# Shaping a minibinder against a transcription elongation factor

The target is a transcription elongation factor from Sphingomonadales, or possibly one domain of it: MAGLAGINPEPATTAADVARGVCRLFAQQGLVAIPEVSLPNGRRTDLTAIDAKGRITIVEIKVSRADLHGDGKWPDYCDWCDRFYWALASGLDPAILETEGYRRETSGLIVADRYGAAVVREAASCNIAPARRKAELLRIGRLAMRRSMVAADPELAVGWNEG

The starting design is a minibinder of 87 residues: MKKILKVELSEEEVEKLEKIKSKKEANVYLRQIALKAAVEAGLNPDSVVATFPDGSKLVTKKDSGSVKNLSGSSYPQLKSLDIEIEE

Predicted complex (target, then binder):
């Protein structure tokens, strides 16, 4: 956030804004999604979605030029999903996401603001192992159910390592 | 001063828009076209203005579902959009 006086008061698009737009797109496509899913490999997704056939989509959100230049670990996600997308805040230059360093041949690209999103490049299929997909679907489902239970009764969060 | 990006619709986009009957669905689809068209230039779309052959207009904004100056439940053949760019 810039601290200069006289800057247009329109706030910069945040990761939460992009996630909101992406989730609206996914809902139209019949997907459901939750944010910030920790993977067994120690990484955390920005969004994880599943479709009616049990296919898993992971999204990594980019909201600034600093975000774009700092990420070199996306192949770890492709072992954990059927499709992987970069989601770019509207107004940012997508050029670096079209490079081999960002796996342009396999990754997809979504552009979003807080009101919606559009697929710019469709993701290719990743090669998630079938047994891993099954285990991940169960883990994701249990995480989503737990979050839903806590939303209805926050006292259920006591003792869940939320500290 | 607003910059305008003019976009020609593909045959597929024209056909899809003609089949959309909901104002909300049309607004969403037009916004998706705007986001896609602006992405390569790194532009942030604000409003989308569709002008139909009879002179009527459909104006959509980021958080608006409003649809003006359009009667009926279909969107006649539309070949292009004007996309206003956010500063």
């Amino acid at each position: 956030m810039a601290g200069l006086a006289g800057i247009n008061p329109e706030p910069a698009t945040t990761a939460a804004d992009v996630a909101r737009g992406v989730c609206r797109l996914f809902a139209q496509q019949g997907l459901v999604a939750i944010p910030e899913v920790s993977l067994p490999n120690g990484r955390r997704t920005d969004l994880t979605a599943i479709d009616a056939k049990g296919r898993i989509t992971i999204v990594e959100i980019k909201v600034s030029r600093a975000d774009l230049h700092g990420d070199g670990k996306w192949p770890d996600y492709c072992d954990w999903c059927d499709r992987f997308y970069w989601a770019l805040a509207s107004g940012l230059d997508p050029a670096i996401l079209e490079t081999e360093g960002y796996r342009r041949e396999t990754s997809g690209l979504i552009v979003a603001d807080r009101y919606g999103a559009a697929v710019v490049r469709e993701a290719a299929s990743c090669n998630i192992a079938p047994a891993r997909r099954k285990a991940e679907l169960l883990r994701i489902g249990r995480l989503a159910m737990r979050r839903s239970m806590v939303a209805a009764d926050p006292e259920l969060a006591v003792g869940w390592n939320e500290g | 001063m607003k910059k305008i990006l003019k976009v020609e619709l593909s045959e597929e986009e024209v056909e899809k828009l003609e089949k959309i009957k909901s104002k909300k669905e049309a607004n969403v689809y037009l916004r998706q076209i705007a986001l896609k068209a602006a992405v390569e230039a790194g532009l942030n779309p604000d409003s989308v203005v569709a002008t139909f052959p009879d002179g009527s207009k459909l104006v959509t904004k980021k958080d608006s579902g409003s649809v003006k100056n359009l009667s009926g439940s279909s969107y006649p053949q539309l070949k292009s959009l004007d996309i206003e760019i956010e500063e």

At the outset, the binder's second helix lies across target strands carrying Val111, Ala117, Ala118 and Val120. Binder Leu35 and Val39 rest on this nonpolar patch, while binder Arg31 forms a salt bridge with target Asp113 and binder Gln32 hydrogen-bonds to target Gln28. Binder loops reach target Ser90 and Tyr115.

All structures here are computed, so read every effect on binding as a prediction, not a measurement. Each candidate changes only the binder, and is built from and compared with the best design so far.

## The rim of the interface

The first candidate changes Lys68 to Val in the fourth strand, where the lysine has no lasting contact with the target. It is a much poorer predicted binder, with no reliable placement on the target. No lost lysine contact accounts for this.

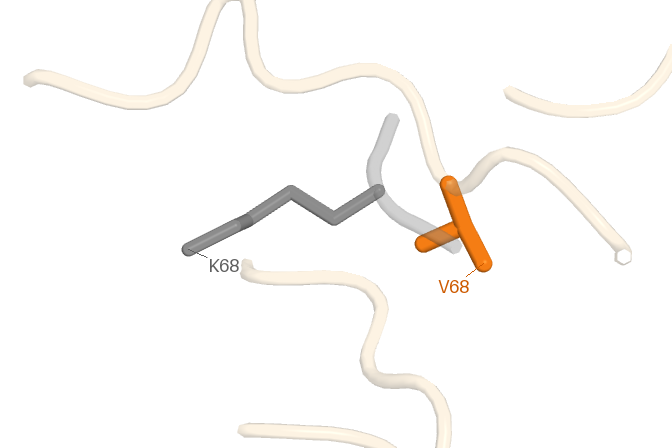
Lys68 to Val, with no target residue near enough to draw; close-ups show the old side chain in gray, the new one in orange and target residues in blue. Here and below, any dashes link polar atoms that lie close in one sampled model; the description keeps to bonds found in a majority of the models.

The next candidate combines Glu40 to Gln, in the second helix, with Leu43 to Lys, in the following loop. Glu40 grazes target Pro94, and Leu43 grazes target Ser90 and Gly91. The result is a far poorer predicted binder whose position is uncertain. The added positive charge or the loss of a nonpolar side chain could matter, but the changes cannot be separated.

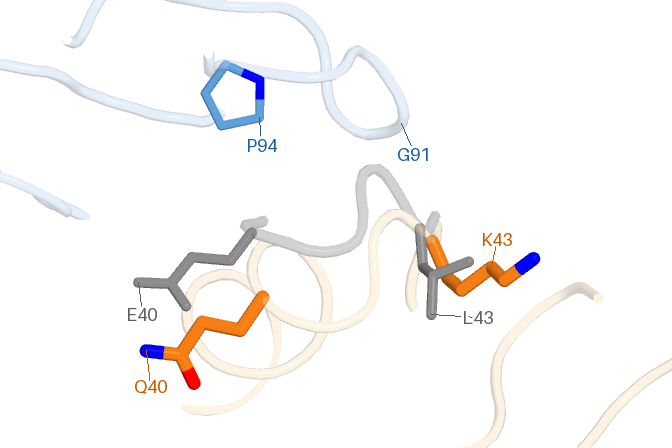
Glu40 to Gln and Leu43 to Lys, with target Gly91 and Pro94.

Glu86 to Gln, in the fifth strand, neutralizes a negative charge close to the likewise negative target Glu10. This gives a much poorer predicted binder, and no convincing complex forms. Removing a repulsion would ordinarily be expected to help, so the contacts leave this unexplained.

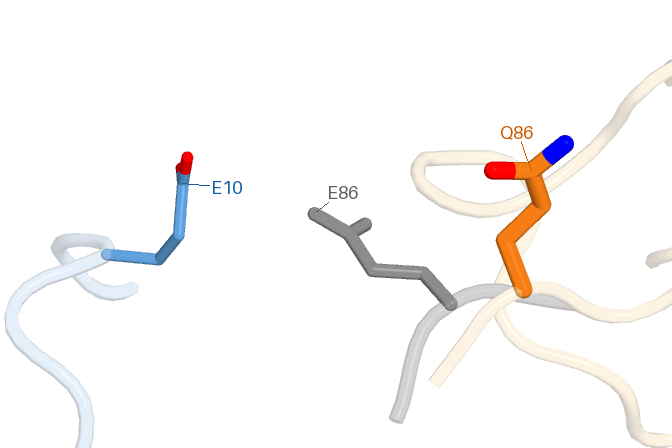
Glu86 to Gln, with target Glu10.

Another candidate pairs Leu43 to Asn with Lys62 to Tyr. Leu43 skims target Ser90 and Gly91, while Lys62, in a different loop, rests against target Tyr115. Once more the candidate is a far poorer predicted binder without a dependable placement. Both polar replacements of Leu43 fare badly, hinting that the leucine supports its loop, though neither comes alone.

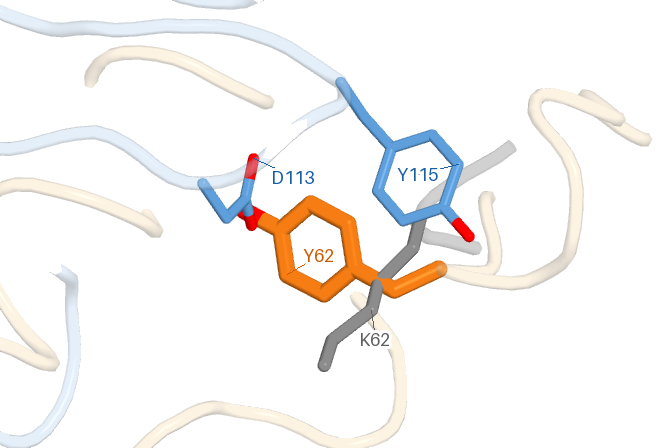
Lys62 to Tyr, with target Asp113 and Tyr115.

## The binder's strands and second helix

Still on the starting design, Thr51 to Val in the second strand comes with Lys61 to Asp in the third. Neither original residue touches the target consistently. This candidate is a much better predicted binder, and both changes are carried forward.

Val51 makes no steady contact and Asp61 only brushes target Tyr115, but the binder shifts. Its Glu25 and Tyr29 now meet target Gln28, and its Val28 meets target Arg24. In exchange, binder Val39 leaves target Pro94 and binder Asn44 leaves target Ser90. The benefit plausibly comes from broader contact with the target's helix, though this candidate cannot show which change is responsible.

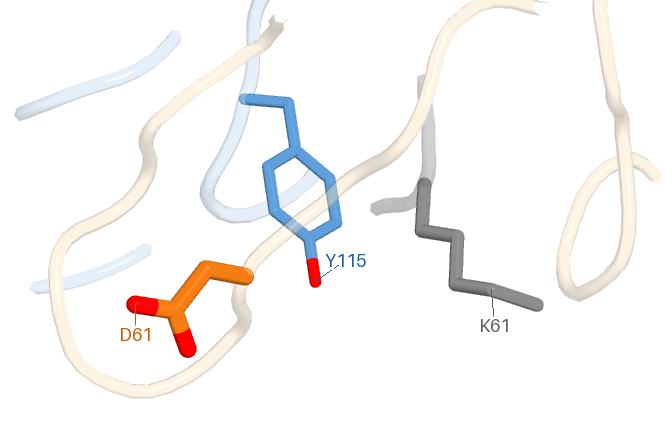
Lys61 to Asp, with target Tyr115.

Lys23 to Glu reverses a charge early in the second helix, at a position with no regular target contact. It yields a better predicted binder and joins Val51 and Asp61 in the best design so far.

Glu23 makes no steady contact either, yet the loop after the helix resettles. Binder Asn44 settles against target Gly91 and Leu92. Binder Pro45 trades packing against target Ser90 for a backbone hydrogen bond to it, and binder Asp46 loses its hydrogen bond to that serine. Glutamate often stabilizes the beginning of a helix, so the benefit may be indirect.

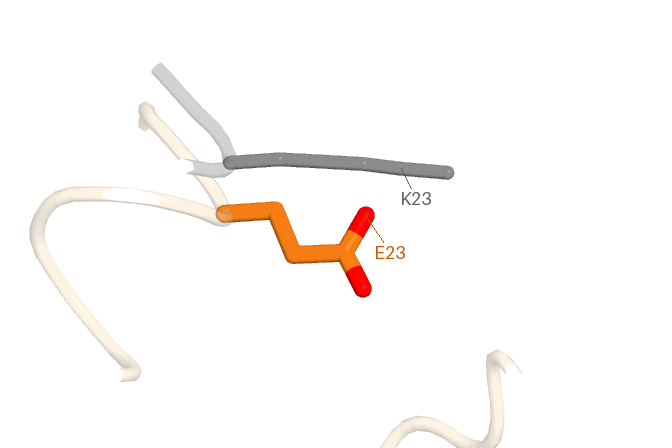
Lys23 to Glu, with no target residue near enough to draw.

Thr60 to Pro alters a third-strand residue that lies against target Tyr115. The candidate is a much poorer predicted binder. Proline still touches the tyrosine, and new contacts join binder Leu35 to target Ala118 and binder Gly65 to target Arg20. However, binder Lys62 loses its backbone hydrogen bond to target Tyr115. Proline restricts the backbone and lacks an amide hydrogen, so it may distort the strand leading into that loop.

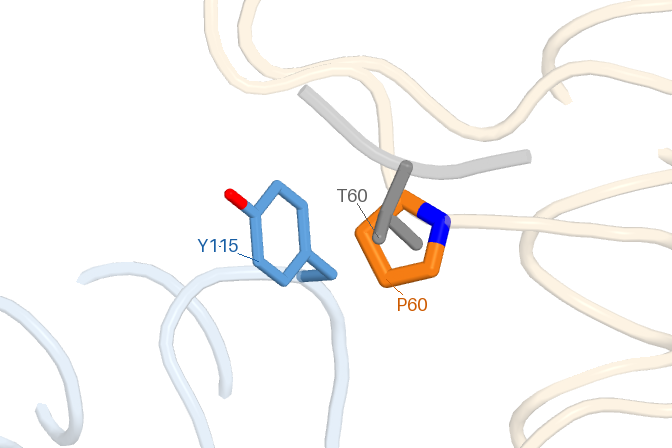
Thr60 to Pro, with target Tyr115.

Val28 to Leu enlarges a helix residue touching target Arg24, while Thr60 to Ser trims the one touching target Tyr115. Together they make a far poorer predicted binder. Both contacts survive, but binder Gln32 moves against target Leu25, giving up its hydrogen bonds to target Gln28 and Ala117 and its packing with target Gly116. The larger leucine, one helical turn away, may displace it, although the serine could also contribute.

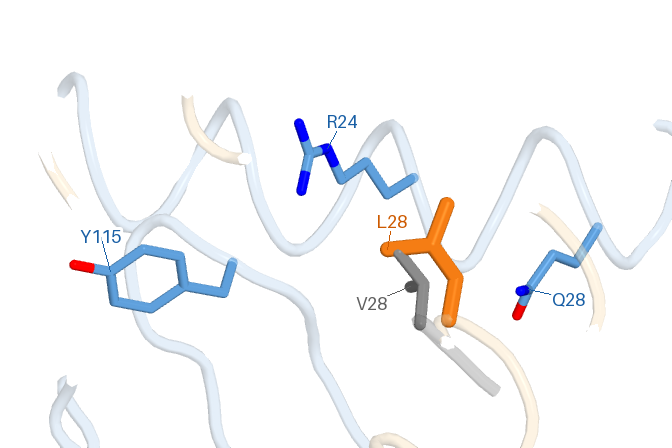
Val28 to Leu, with target Arg24, Gln28 and Tyr115.

Thr60 to Pro returns alongside Lys62 to Glu. Thr60 touches target Tyr115, while Lys62 lies against target Pro11 and hydrogen-bonds to the tyrosine through its backbone. A much poorer predicted binder results. Pro60 stays on the tyrosine, but Glu62 has no stable contact. Binder Asn44 and Pro45 also lose their recently gained interactions, despite new contacts to target Ser90, Gly91 and Arg20. Since the proline is damaging alone, the glutamate's share is unclear.

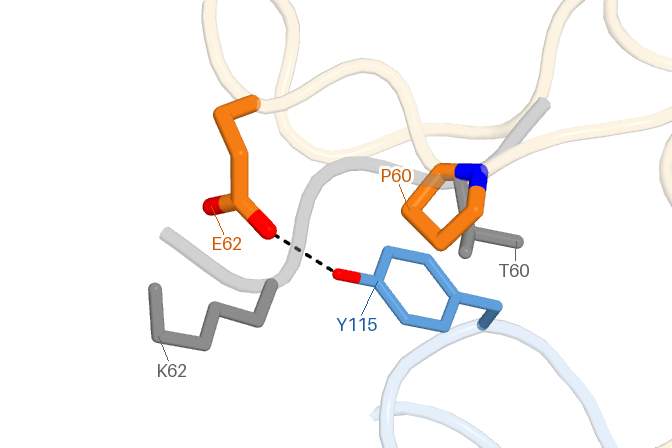
Thr60 to Pro and Lys62 to Glu, with target Tyr115.

Tyr29 to Phe removes the hydroxyl from a helix residue that, in the best design so far, only brushes target Gln28. The candidate is about as good a predicted binder, and the change is not kept. Phe29 sits against target Gln28, while binder Lys62 comes near the similarly charged target Arg114. These effects may cancel, or the hydroxyl may simply matter little.

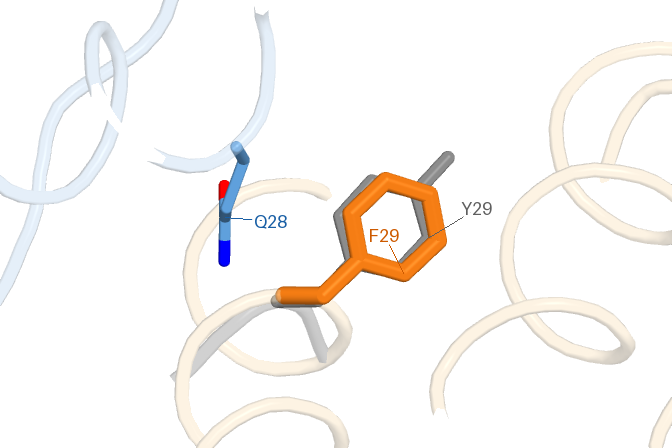
Tyr29 to Phe, with target Gln28.

## Around the target's Tyr115 and Ser90 loops

Thr60 to Leu and Asp61 to Pro change neighbors in the third strand, the first resting on target Tyr115 and the second just reaching it. This is a far poorer predicted binder, with no well-defined position on the target. Proline may disrupt the strand, and leucine lacks the branching near the backbone that suits threonine to strands. Either could be responsible.

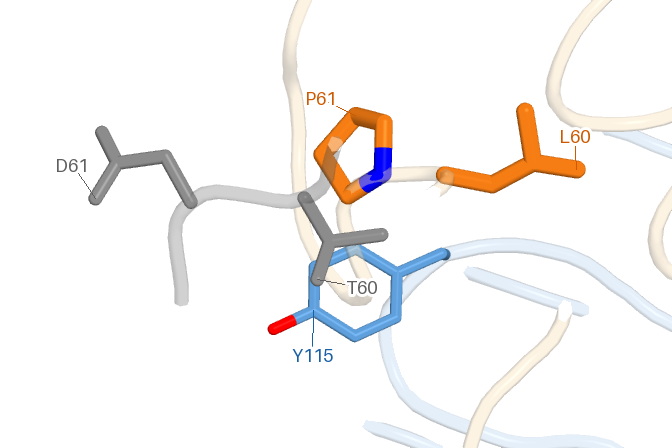
Thr60 to Leu and Asp61 to Pro, with target Tyr115.

Next, Asn44 to Lys accompanies Thr60 to Ile. Asn44 nestles against target Gly91, Leu92 and Asp93, and Thr60 against target Tyr115. The pair produces a much poorer predicted binder. No trustworthy complex emerges, even though lysine could in principle pair with target Asp93. Larger side chains may fit badly at either position.

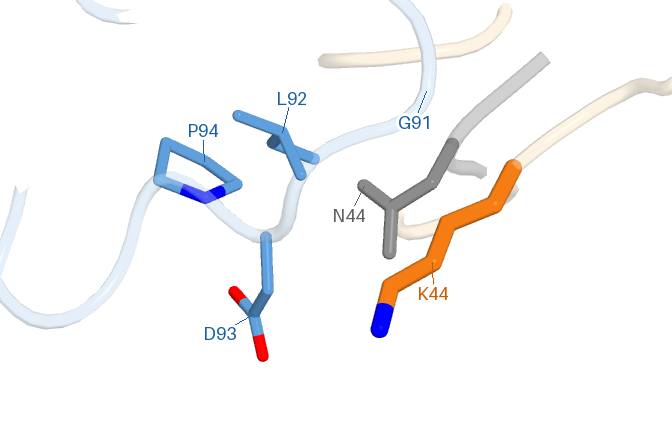
Asn44 to Lys, with target Gly91, Leu92, Asp93 and Pro94.

Ser64 to Ala takes a hydroxyl from a loop residue in faint contact with target Arg20 and Arg24. Small as the change is, the candidate is a far poorer predicted binder. Ala64 makes no steady contact, and binder Lys62 loses its backbone hydrogen bond to target Tyr115. Binder Gln32 leaves target Gly116 and Ala117 for target Leu25. The serine may hold its loop in a shape that helps seat the whole binder.

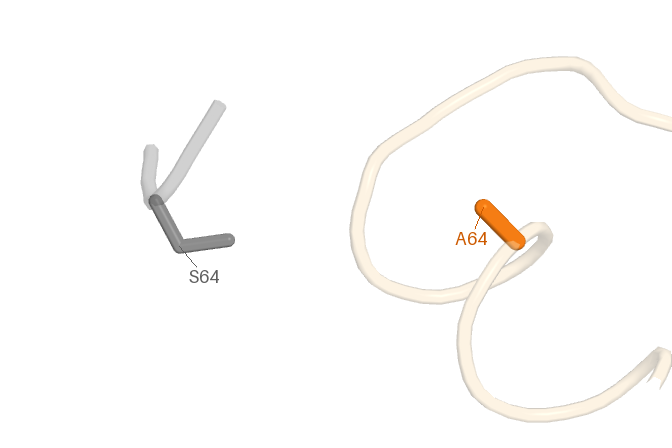
Ser64 to Ala, with no target residue near enough to draw.

Tyr29 to Phe is now paired with Pro45 to Ile. Tyr29 grazes target Gln28, and the backbone of Pro45 hydrogen-bonds to target Ser90 and the backbone of target Gly91. The outcome is a much poorer predicted binder that cannot be placed reliably. Because Phe29 alone makes little difference, Ile45 is the likelier cause. Proline's rigid ring probably positions the loop for hydrogen bonding.

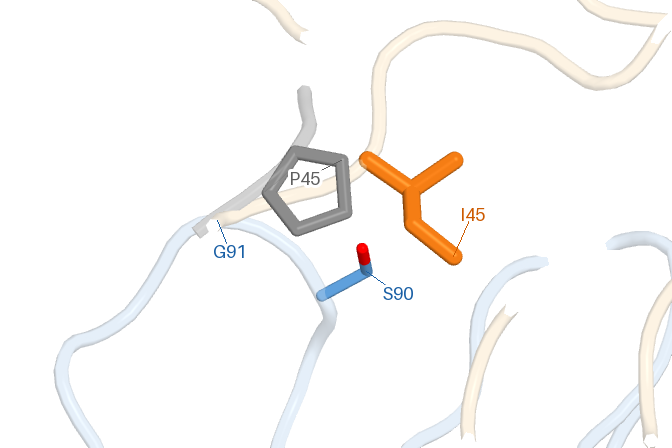
Pro45 to Ile, with target Ser90 and Gly91.

Asp61 to Lys restores the starting residue where the aspartate lightly touches target Tyr115. With Val51 and Glu23 still present, this is a far poorer predicted binder, lacking a clear docking position. The reversal shows that Asp61 matters in this design, although its slight contact does not explain why. Whether Val51 also helps remains open.

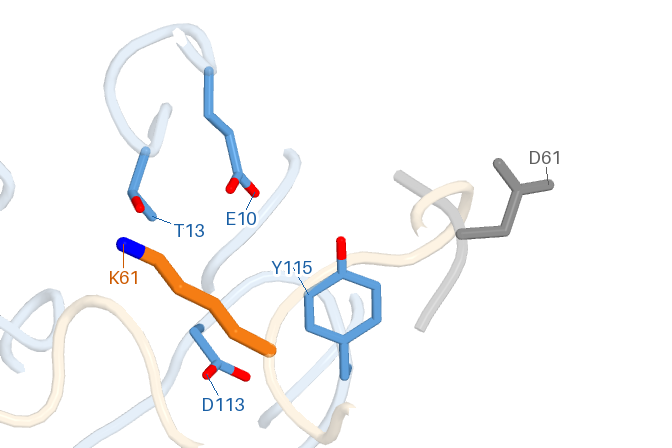
Asp61 to Lys, with target Glu10, Thr13, Asp113 and Tyr115.

## The contact face of the second helix

Glu25 to Leu puts a nonpolar side chain where glutamate lies against target Gln28. It makes a much poorer predicted binder. Leu25 scarcely reaches the glutamine, binder Asn44 comes off target Gly91 and Leu92, and binder Pro45 loses its hydrogen bond to target Ser90. A polar residue may suit this edge better and help keep the distant loop aligned.

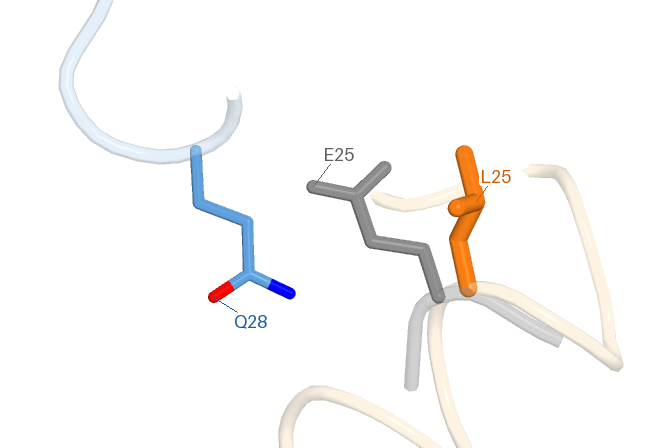
Glu25 to Leu, with target Gln28.

Gln32 to Trp replaces a residue that fits against target Gly116 and Ala117 and hydrogen-bonds to target Gln28 and the Ala117 backbone. The candidate is a far poorer predicted binder. It docks differently, with Trp32 against target Pro94, Leu109, Val111 and Val120. The bulky ring finds nonpolar partners, but apparently cannot replace the amide that links the target's helix and strand.

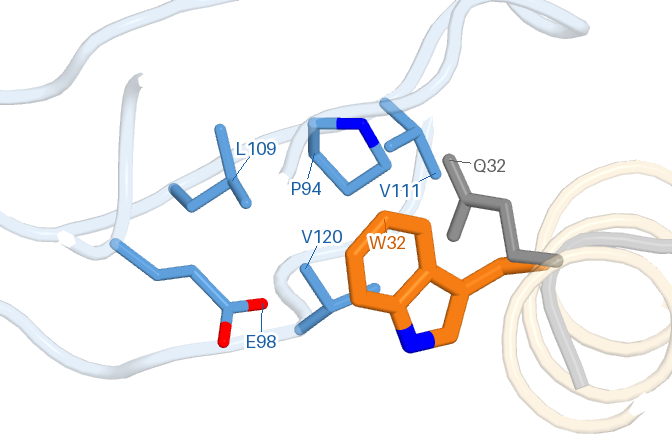
Gln32 to Trp, with target Pro94, Glu98, Leu109, Val111 and Val120.

Lys36 to Leu changes a residue that leans on target Ala118. This too is a much poorer predicted binder, and its placement is uncertain. Leucine might seem a natural partner for alanine, so that contact offers no explanation. Lysine's reach, flexibility or charge may be needed here.

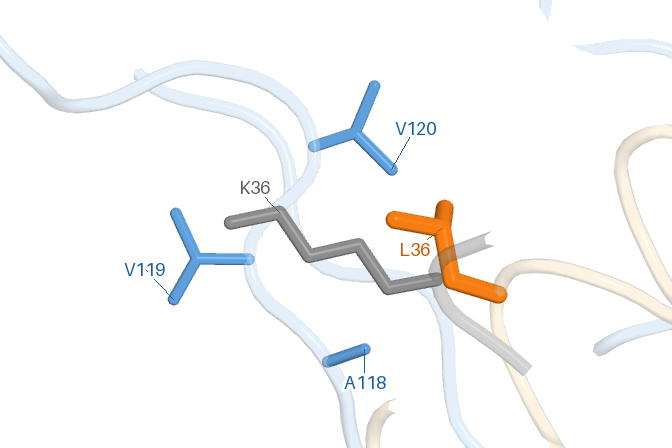
Lys36 to Leu, with target Ala118, Val119 and Val120.

## The interface as a whole

The best design overall carries Lys23 to Glu, Thr51 to Val and Lys61 to Asp. It is a much better predicted binder than the starting design, with a confidently modeled interface.

Its sequence is: MKKILKVELSEEEVEKLEKIKSEKEANVYLRQIALKAAVEAGLNPDSVVAVFPDGSKLVTDKDSGSVKNLSGSSYPQLKSLDIEIEE

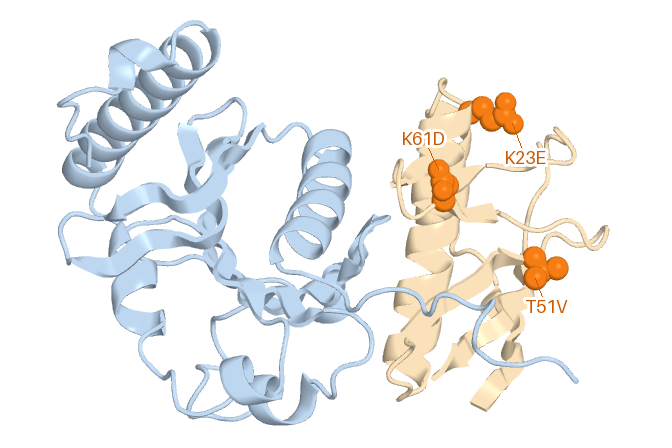
The whole final complex, with the target in pale blue, the binder in pale orange and the changed side chains Glu23, Val51 and Asp61 as orange spheres.

The predictions favor a helix with nonpolar Leu35 and Val39 covering target Val111, Ala117 and Val120, and the long side chain of Lys36 on target Ala118. Beside them, binder Arg31 supplies a positive partner for target Asp113, and the amide of binder Gln32 bridges target Gln28 and Ala117. Polar Glu25 and compact Val28 extend the binder's contact to target Gln28 and Arg24. The roles of binder Arg31, Leu35 and Val39 rest on modeled contacts alone, since none is varied.

On the flanks, the favored design sets Asn44 and a rigid Pro45 against the target loop from Ser90 to Asp93. It surrounds target Tyr115 with Thr60, Lys62 and Val67, and keeps Ser64 next to Gly65, whose backbone hydrogen-bonds to target Arg24. The predictions also prefer acidic residues to lysine at binder positions 23 and 61, despite little or no direct contact.

They argue against proline at binder position 60, tryptophan at 32, leucine at 25 or 36, and alanine at 64. They also caution against treating outlying binder residues such as Lys68 and Glu86 as free to change.